Q: A methionine sits on a strand in the middle of this site, on the NUDIX-family ADP-ribose pyrophosphatase YjhB from Actinomycetospora. How does the minibinder meet it?

Target sequence: MFSTHAAGGVVVDPRGHVVVVSQRSRTWSLPKGHVEDGESVLGAARREIHEECGLADLDLVQELGSFSRMAVRRGLPEYKTITLFLFRSPTAPLAPLDPANPEARWVPAAEVPDLLSHPADGRFFREQALPLIGGAAR

Starting binder: VDADIAELEAFLDSDEFAQADFGDGSFRISRAFQLLARLADRLGNSGLYRAVRQLIREFQENPGQFNRQQVRDFFESLLFQIRQQ

A model of the two together, with the target as the first chain:
Amino acid sequence: MFSTHAAGGVVVDPRGHVVVVSQRSRTWSLPKGHVEDGESVLGAARREIHEECGLADLDLVQELGSFSRMAVRRGLPEYKTITLFLFRSPTAPLAPLDPANPEARWVPAAEVPDLLSHPADGRFFREQALPLIGGAAR
Amino acid sequence: VDADIAELEAFLDSDEFAQADFGDGSFRISRAFQLLARLADRLGNSGLYRAVRQLIREFQENPGQFNRQQVRDFFESLLFQIRQQ
Repeated sequence: MFSTHAAGGVVVDPRGHVVVVSQRSRTWSLPKGHVEDGESVLGAARREIHEECGLADLDLVQELGSFSRMAVRRGLPEYKTITLFLFRSPTAPLAPLDPANPEARWVPAAEVPDLLSHPADGRFFREQALPLIGGAAR
Repeated sequence: VDADIAELEAFLDSDEFAQADFGDGSFRISRAFQLLARLADRLGNSGLYRAVRQLIREFQENPGQFNRQQVRDFFESLLFQIRQQ
């Protein structure tokens, strides 16, 4: 079974809103993508947030940790480990740069656990990110 | 279909699952995957069906490669994809 490593982030603005992304409004997730050869995990997170959301002015607060879930790609199982960081960002218009991932939205943090489509993503956000966002939203 | 989903969810919450030793190729775990494969087939999701069949093969060939959390992650993700159908 293939194993892959993805990196991304929980990006919080001063309103306590968090960026979420979607493919054609069918599933919602946190901005993340594959960690490339020779790329740091944090570097991958910043790059993927920029590509999927158009955000570059990110202040790192901390690493949130990692979790794993399975994906199915072209009839093959893939075990994906996802590392997420907590960032602060100014409120800014979102500009997804990749036409394959055309949507990004600012969403109140309290709504995010139930909005994220995969239950593992929602659980990680609720347990590891949401408690910190009340302090980070100042 | 809903009764089958409920059976799988009950299995994931069961003492049998919580106490299973996946290193010795638990027969019950393999049968749970086979139920998932039948669900995917009945729903016409050939990509999901093939992925589950691959997991059954890998579990049978090297049961020690997976721990309990990985198996839970597999079932959670597969049920999620079934519910998206």

A: That is target Met70, met by the binder's fifth helix, while the fourth helix lies along target Val72 to Pro77. All structures and outcomes here are model predictions, and experiments might show otherwise. Each variant is made from the incumbent, the best design so far, and compared with it.

Q: What do L55M, L78M and F80I do together?

A: They are predicted to weaken binding sharply. In the starting binder, Leu55 on helix four rests on target Pro77, while on helix five Leu78 meets target Met70 and Phe80 covers target Ser117, His118 and Pro119. The variant has no reliable pose. Shape may matter more than greasiness, but no single mutation can be blamed.

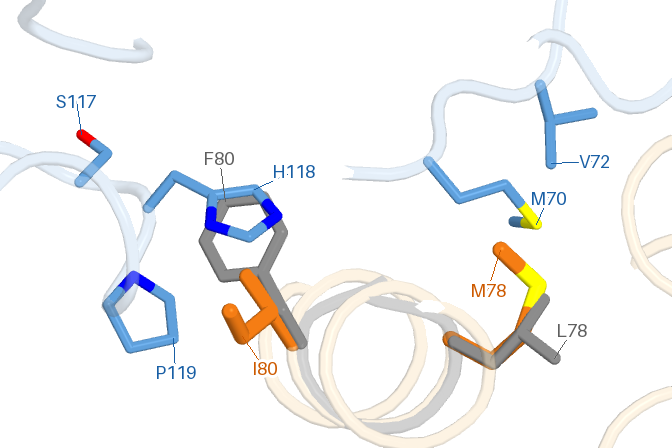
F80I and L78M, laid onto the earlier pose near target Met70 and His118, with old side chains gray, new ones orange and target residues blue. In every panel, a dashed line is a polar contact in that particular model; the description keeps to bonds found in a majority of the models.

Q: And G47L, S77Q and L78F?

A: This set is expected to hurt badly. Binder Gly47, on helix four, only grazes the target, but Ser77 hydrogen-bonds to target His118 and the backbone of target Met70, beside Leu78. Larger side chains could crowd that spot, though no dependable pose emerges to show it.

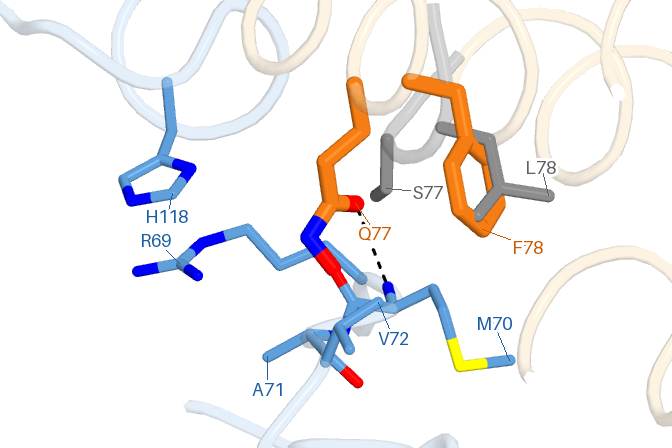
S77Q and L78F near target Met70 and His118.

Q: What about F80S alone?

A: Binding is predicted to weaken greatly, and the binder cannot be placed with confidence. A small polar serine presumably cannot replace the ring's broad cover over target Ser117 to Pro119.

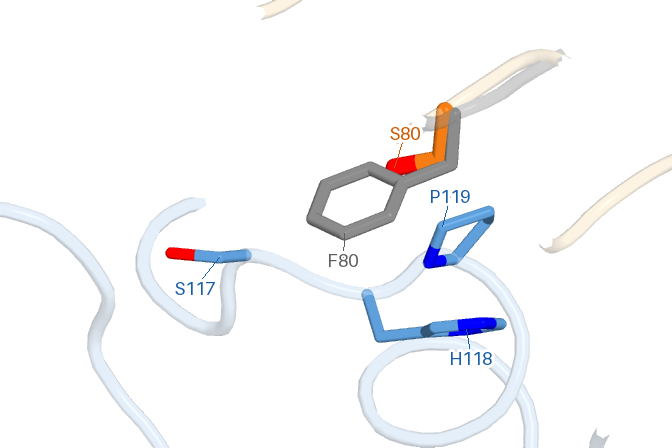
F80S, laid onto the earlier pose by target Ser117, His118 and Pro119.

Q: How does Q70M fare on helix five?

A: It is expected to help, and becomes the incumbent. Old and new side chains both lie against target Tyr79. Methionine has similar reach without the polar amide, which probably suits an aromatic neighbor.

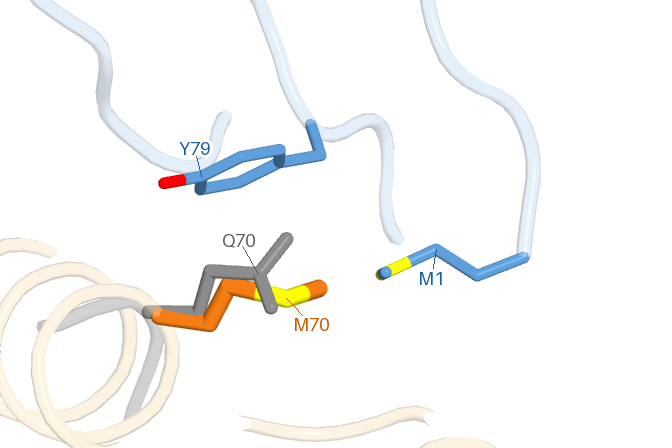
Q70M near target Met1 and Tyr79.

Q: Then L55I, M70F and S77E?

A: Together they are predicted to weaken binding severely, leaving no trustworthy pose. They alter the binder's contacts with target Pro77, Tyr79 and Met70. Glutamate may be too long for serine's hydrogen-bonding niche, but the other mutations could also be responsible.

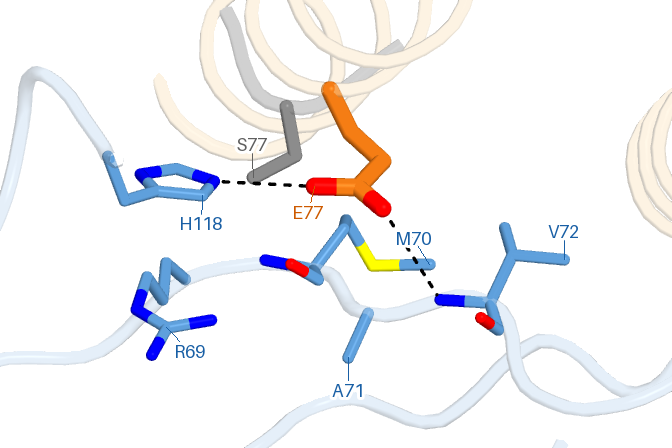
S77E near target Met70 and His118.

Q: What does G47D do?

A: It is predicted to strengthen binding, so it is kept. Where glycine hardly reached the target, aspartate lies against target Arg74 and Gly75 and hydrogen-bonds to the latter's backbone. Its negative charge may also suit the nearby arginine.

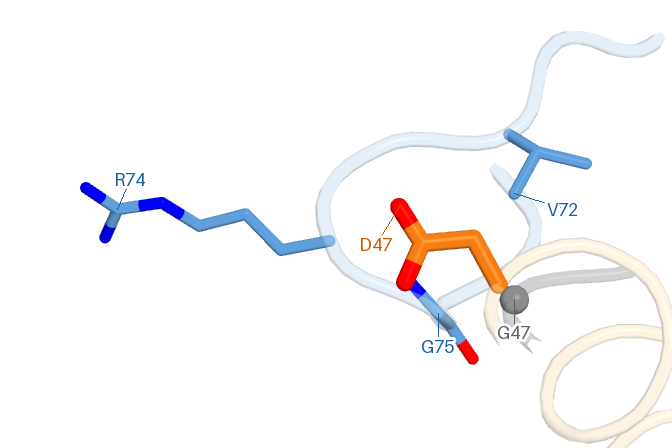
G47D beside target Arg74 and Gly75.

Q: And F74W on helix five?

A: That is expected to hurt, and is dropped. Tryptophan meets target Met1, Met70 and Tyr79 just as phenylalanine does, and binder Met70 even gains contact with target Met1. The contacts do not explain the loss, though excess bulk might.

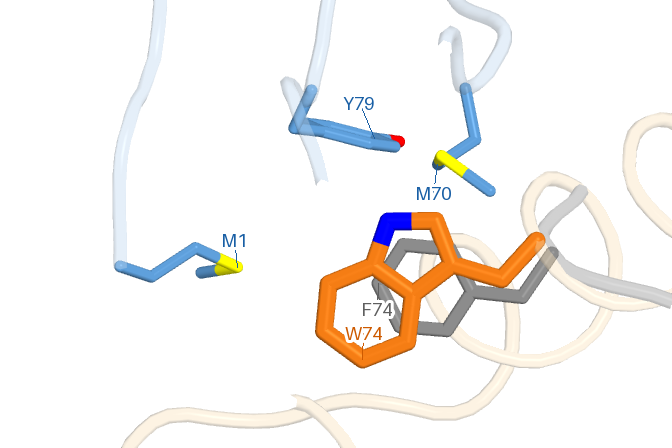
F74W among target Met1, Met70 and Tyr79.

Q: What of L48T, L78Y and F80T?

A: A large weakening of binding is predicted, with no credible pose. Binder Leu48, on helix four, only brushes target Val72, whereas Leu78 and Phe80 make firmer nonpolar contacts. Each replacement brings a hydroxyl, and losing the Phe80 ring is a plausible contributor, given F80S.

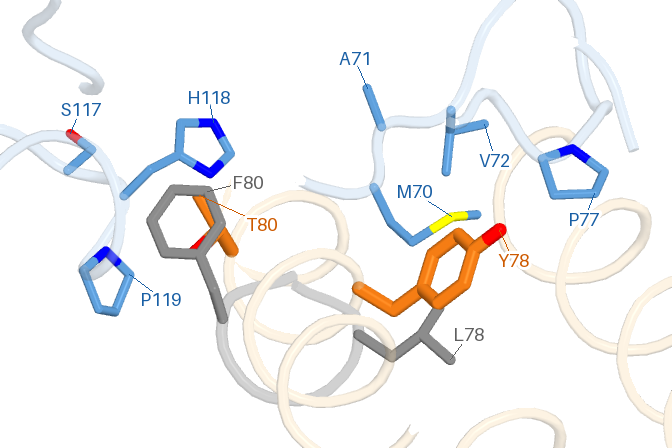
F80T and L78Y near target Met70, His118 and Pro119.

Q: How about L55E?

A: This mutation is expected to hurt greatly, and the pose becomes uncertain. Leucine offers target Pro77 a nonpolar surface. A carboxylate there would likely give up water without finding a partner.

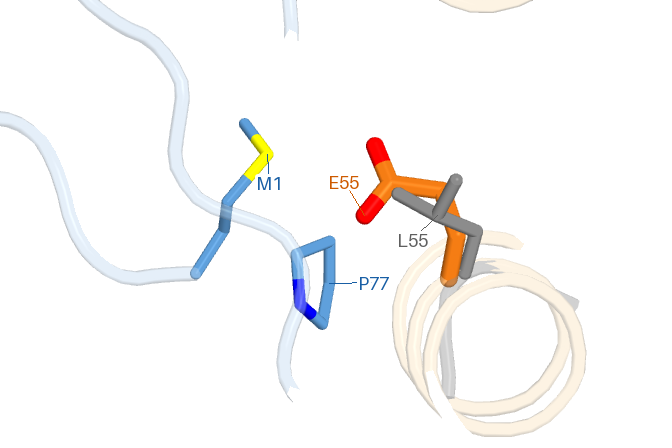
L55E, laid onto the earlier pose near target Met1 and Pro77.

Q: And D47E, R50L and E58Q, all on helix four?

A: Predicted binding is about unchanged, so the incumbent stays. Binder Glu47 still reaches target Arg74 but loses Gly75 and its hydrogen bond. Leu50 touches target Gly75 as arginine does, and Gln58 preserves the hydrogen bond to target Met1's backbone. Small effects could be cancelling.

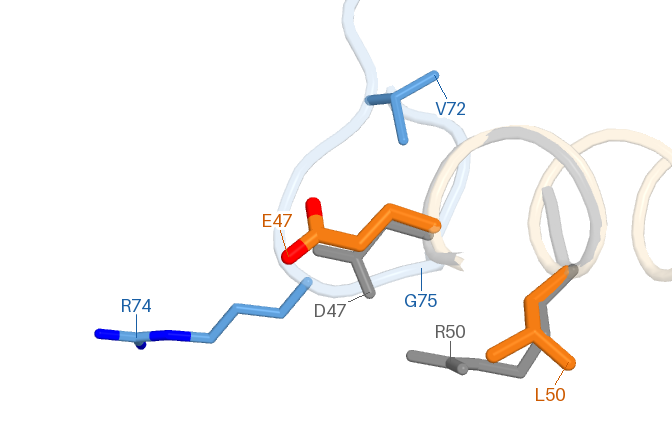
D47E and R50L near target Arg74 and Gly75.

Q: What happens with V1M, at the binder's N-terminus?

A: It is expected to help, and is carried forward. Neither valine nor methionine touches the target consistently, so the interface offers no explanation.

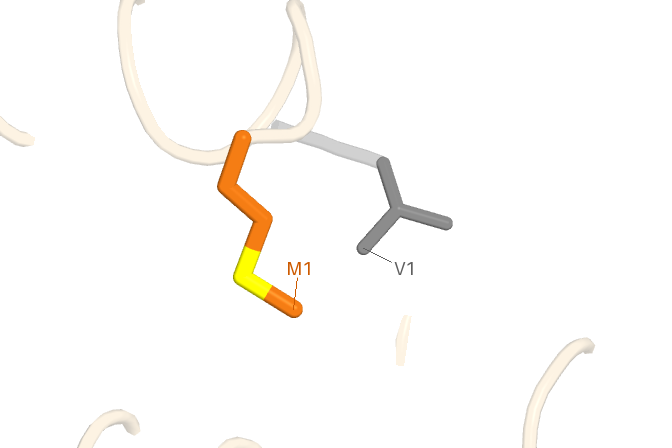
V1M, with the old binder laid onto the new pose and no target residue close enough to draw.

Q: And D73V on helix five?

A: Valine is predicted to weaken binding and is not kept. Binder Asp73 both touches and hydrogen-bonds to target Tyr79. Valine keeps the touch and adds target Ser68 and Arg69, but that apparently does not repay the lost bond.

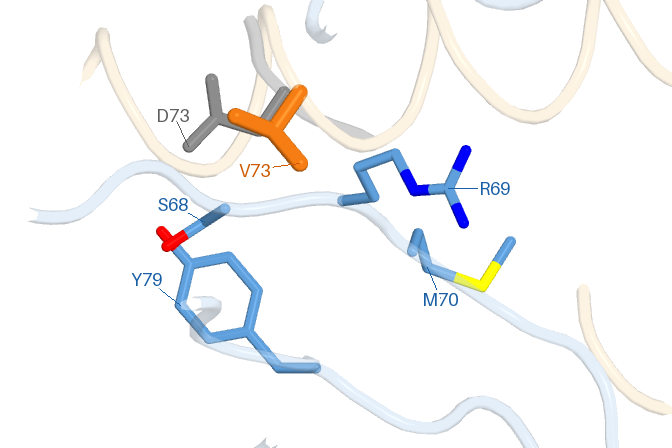
D73V near target Ser68, Arg69 and Tyr79.

Q: What about I5V, L39V and F74I?

A: The trio is predicted to strengthen binding and becomes the incumbent. Binder positions 5 and 39, on helices one and three, have no lasting target contact. Ile74 retains target Met1, Met70 and Tyr79, while binder Asp73 gains target Ser68 and binder Ala51 loses target Leu76. A smaller residue at 74 may seat better, consistent with F74W, but the credit cannot be separated.

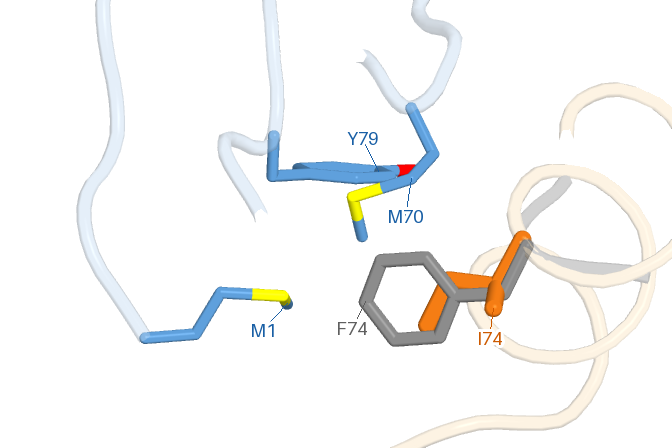
F74I among target Met1, Met70 and Tyr79.

Q: How does D73V do on this incumbent?

A: It is again expected to hurt. Valine adds target Arg69 but gives up the hydrogen bond to target Tyr79, and binder Ser77 also loses its bond to target His118.

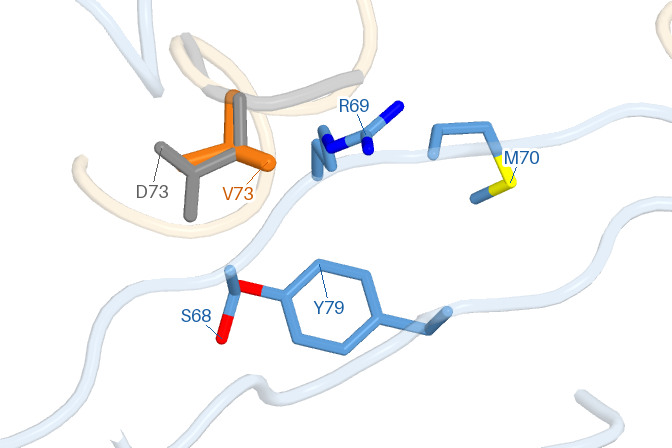
D73V beside target Ser68, Arg69 and Tyr79.

Q: And D47S, Q54L and M70L?

A: Predicted binding weakens drastically, with no convincing pose. The mutations replace binder Asp47 at the target's Arg74–Gly75 loop, Gln54 on target Pro77 and binder Met70 on target Tyr79. Two earlier gains are disturbed at once, which may contribute.

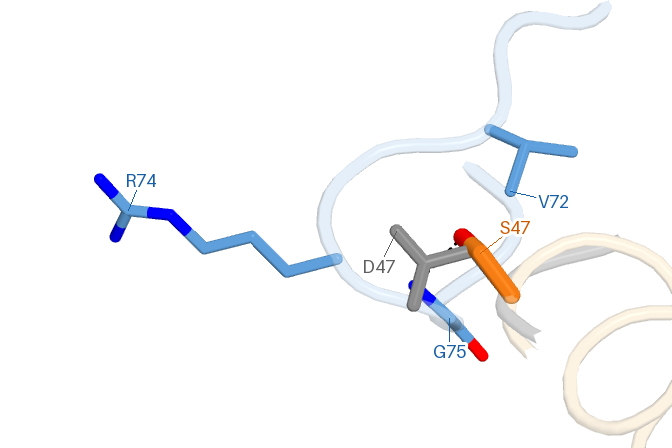
D47S near target Arg74 and Gly75.

Q: What does R72F do on helix five?

A: It is expected to make little difference and is set aside. The binder's arginine has no stable target contact, and phenylalanine merely skims target Arg123.

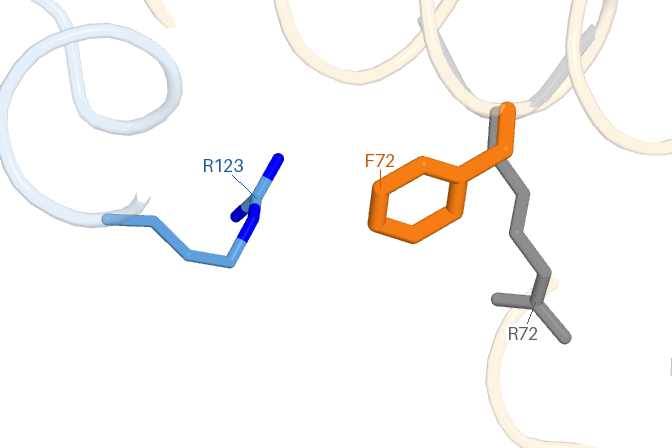
R72F near target Arg123.

Q: And F80A?

A: Alanine is predicted to weaken binding, so Phe80 stays. It keeps target Pro119 but loses Ser117 and His118. Binder Ser77 also loses its bond to target His118, and Asp73 its contact with target Ser68. Binder Leu55 newly touches target Met1, and Gln84 bonds to target Ser117's backbone, evidently without compensating. The setback is milder than with serine, perhaps because alanine is nonpolar and favors helices, although the incumbent also differs.

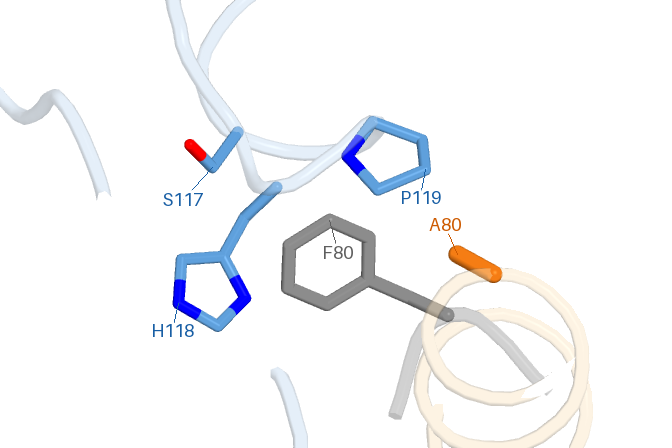
F80A by target Ser117, His118 and Pro119.

Q: What about F22V, Q54Y and R72F?

A: These are expected to help, and all are kept. Binder Tyr54, on helix four, spans target Leu76 and Pro77, where glutamine meets only the proline, although binder Glu58 loses its hold on target Met1. Loop position 22 makes no steady target contact, and Phe72 just grazes target Arg123. Aromatic rings sit well on proline, making Tyr54 a plausible source of the gain, but it is not tested alone.

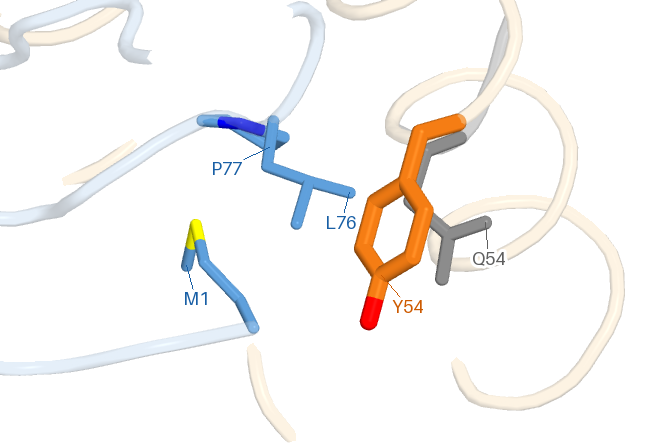
Q54Y near target Leu76 and Pro77.

Q: And D73V with those in place?

A: Once more, weaker binding is predicted. Valine picks up target Arg69, and binder Glu76 reaches target Ala120, yet the hydrogen bond to target Tyr79 is gone. That loss is common to every D73V variant and is the likeliest cause.

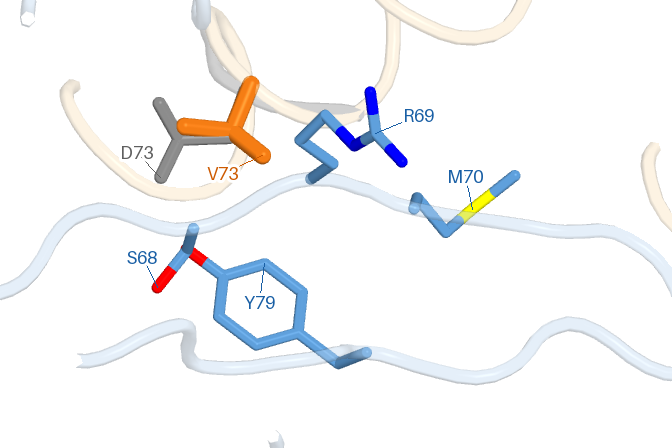
D73V against target Ser68, Arg69 and Tyr79.

Q: Which design is best overall?

A: The incumbent, carrying V1M, I5V, F22V, L39V, G47D, Q54Y, Q70M, R72F and F74I. It is predicted to bind far more strongly than the start, with a confidently modelled interface.

Final binder: MDADVAELEAFLDSDEFAQADVGDGSFRISRAFQLLARVADRLGNSDLYRAVRYLIREFQENPGQFNRQMVFDIFESLLFQIRQQ

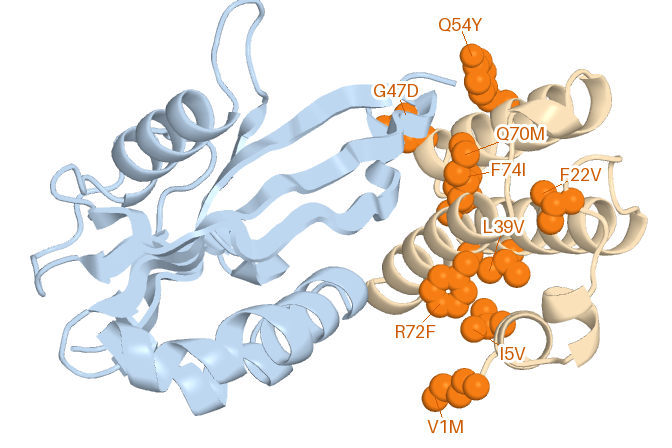
The final complex, with the target pale blue, the binder pale orange and side chains that differ from the start as orange spheres.

Q: So what does this target want from a binder?

A: The predictions favor nonpolar packing held in register by well-placed hydrogen bonds. On binder helix four, that means Asp47 at the target's Arg74–Gly75 loop, Ala51 close enough for a backbone hydrogen bond to target Gly75, and Leu55 on target Pro77, probably with a ring at 54 alongside.

On binder helix five, they favor Met70 and a hydrogen-bonding Asp73 against target Tyr79, a moderately sized hydrophobic residue at 74, and Phe80 across target Ser117 to Pro119. Binder Glu76 keeps its salt bridge to target Arg123, though it is never varied. Binder Ser77 and Leu78, on target Met70, seem best left alone, but are only changed alongside other positions. The predictions disfavor glutamate at binder position 55, valine at 73, tryptophan at 74 and small side chains at 80.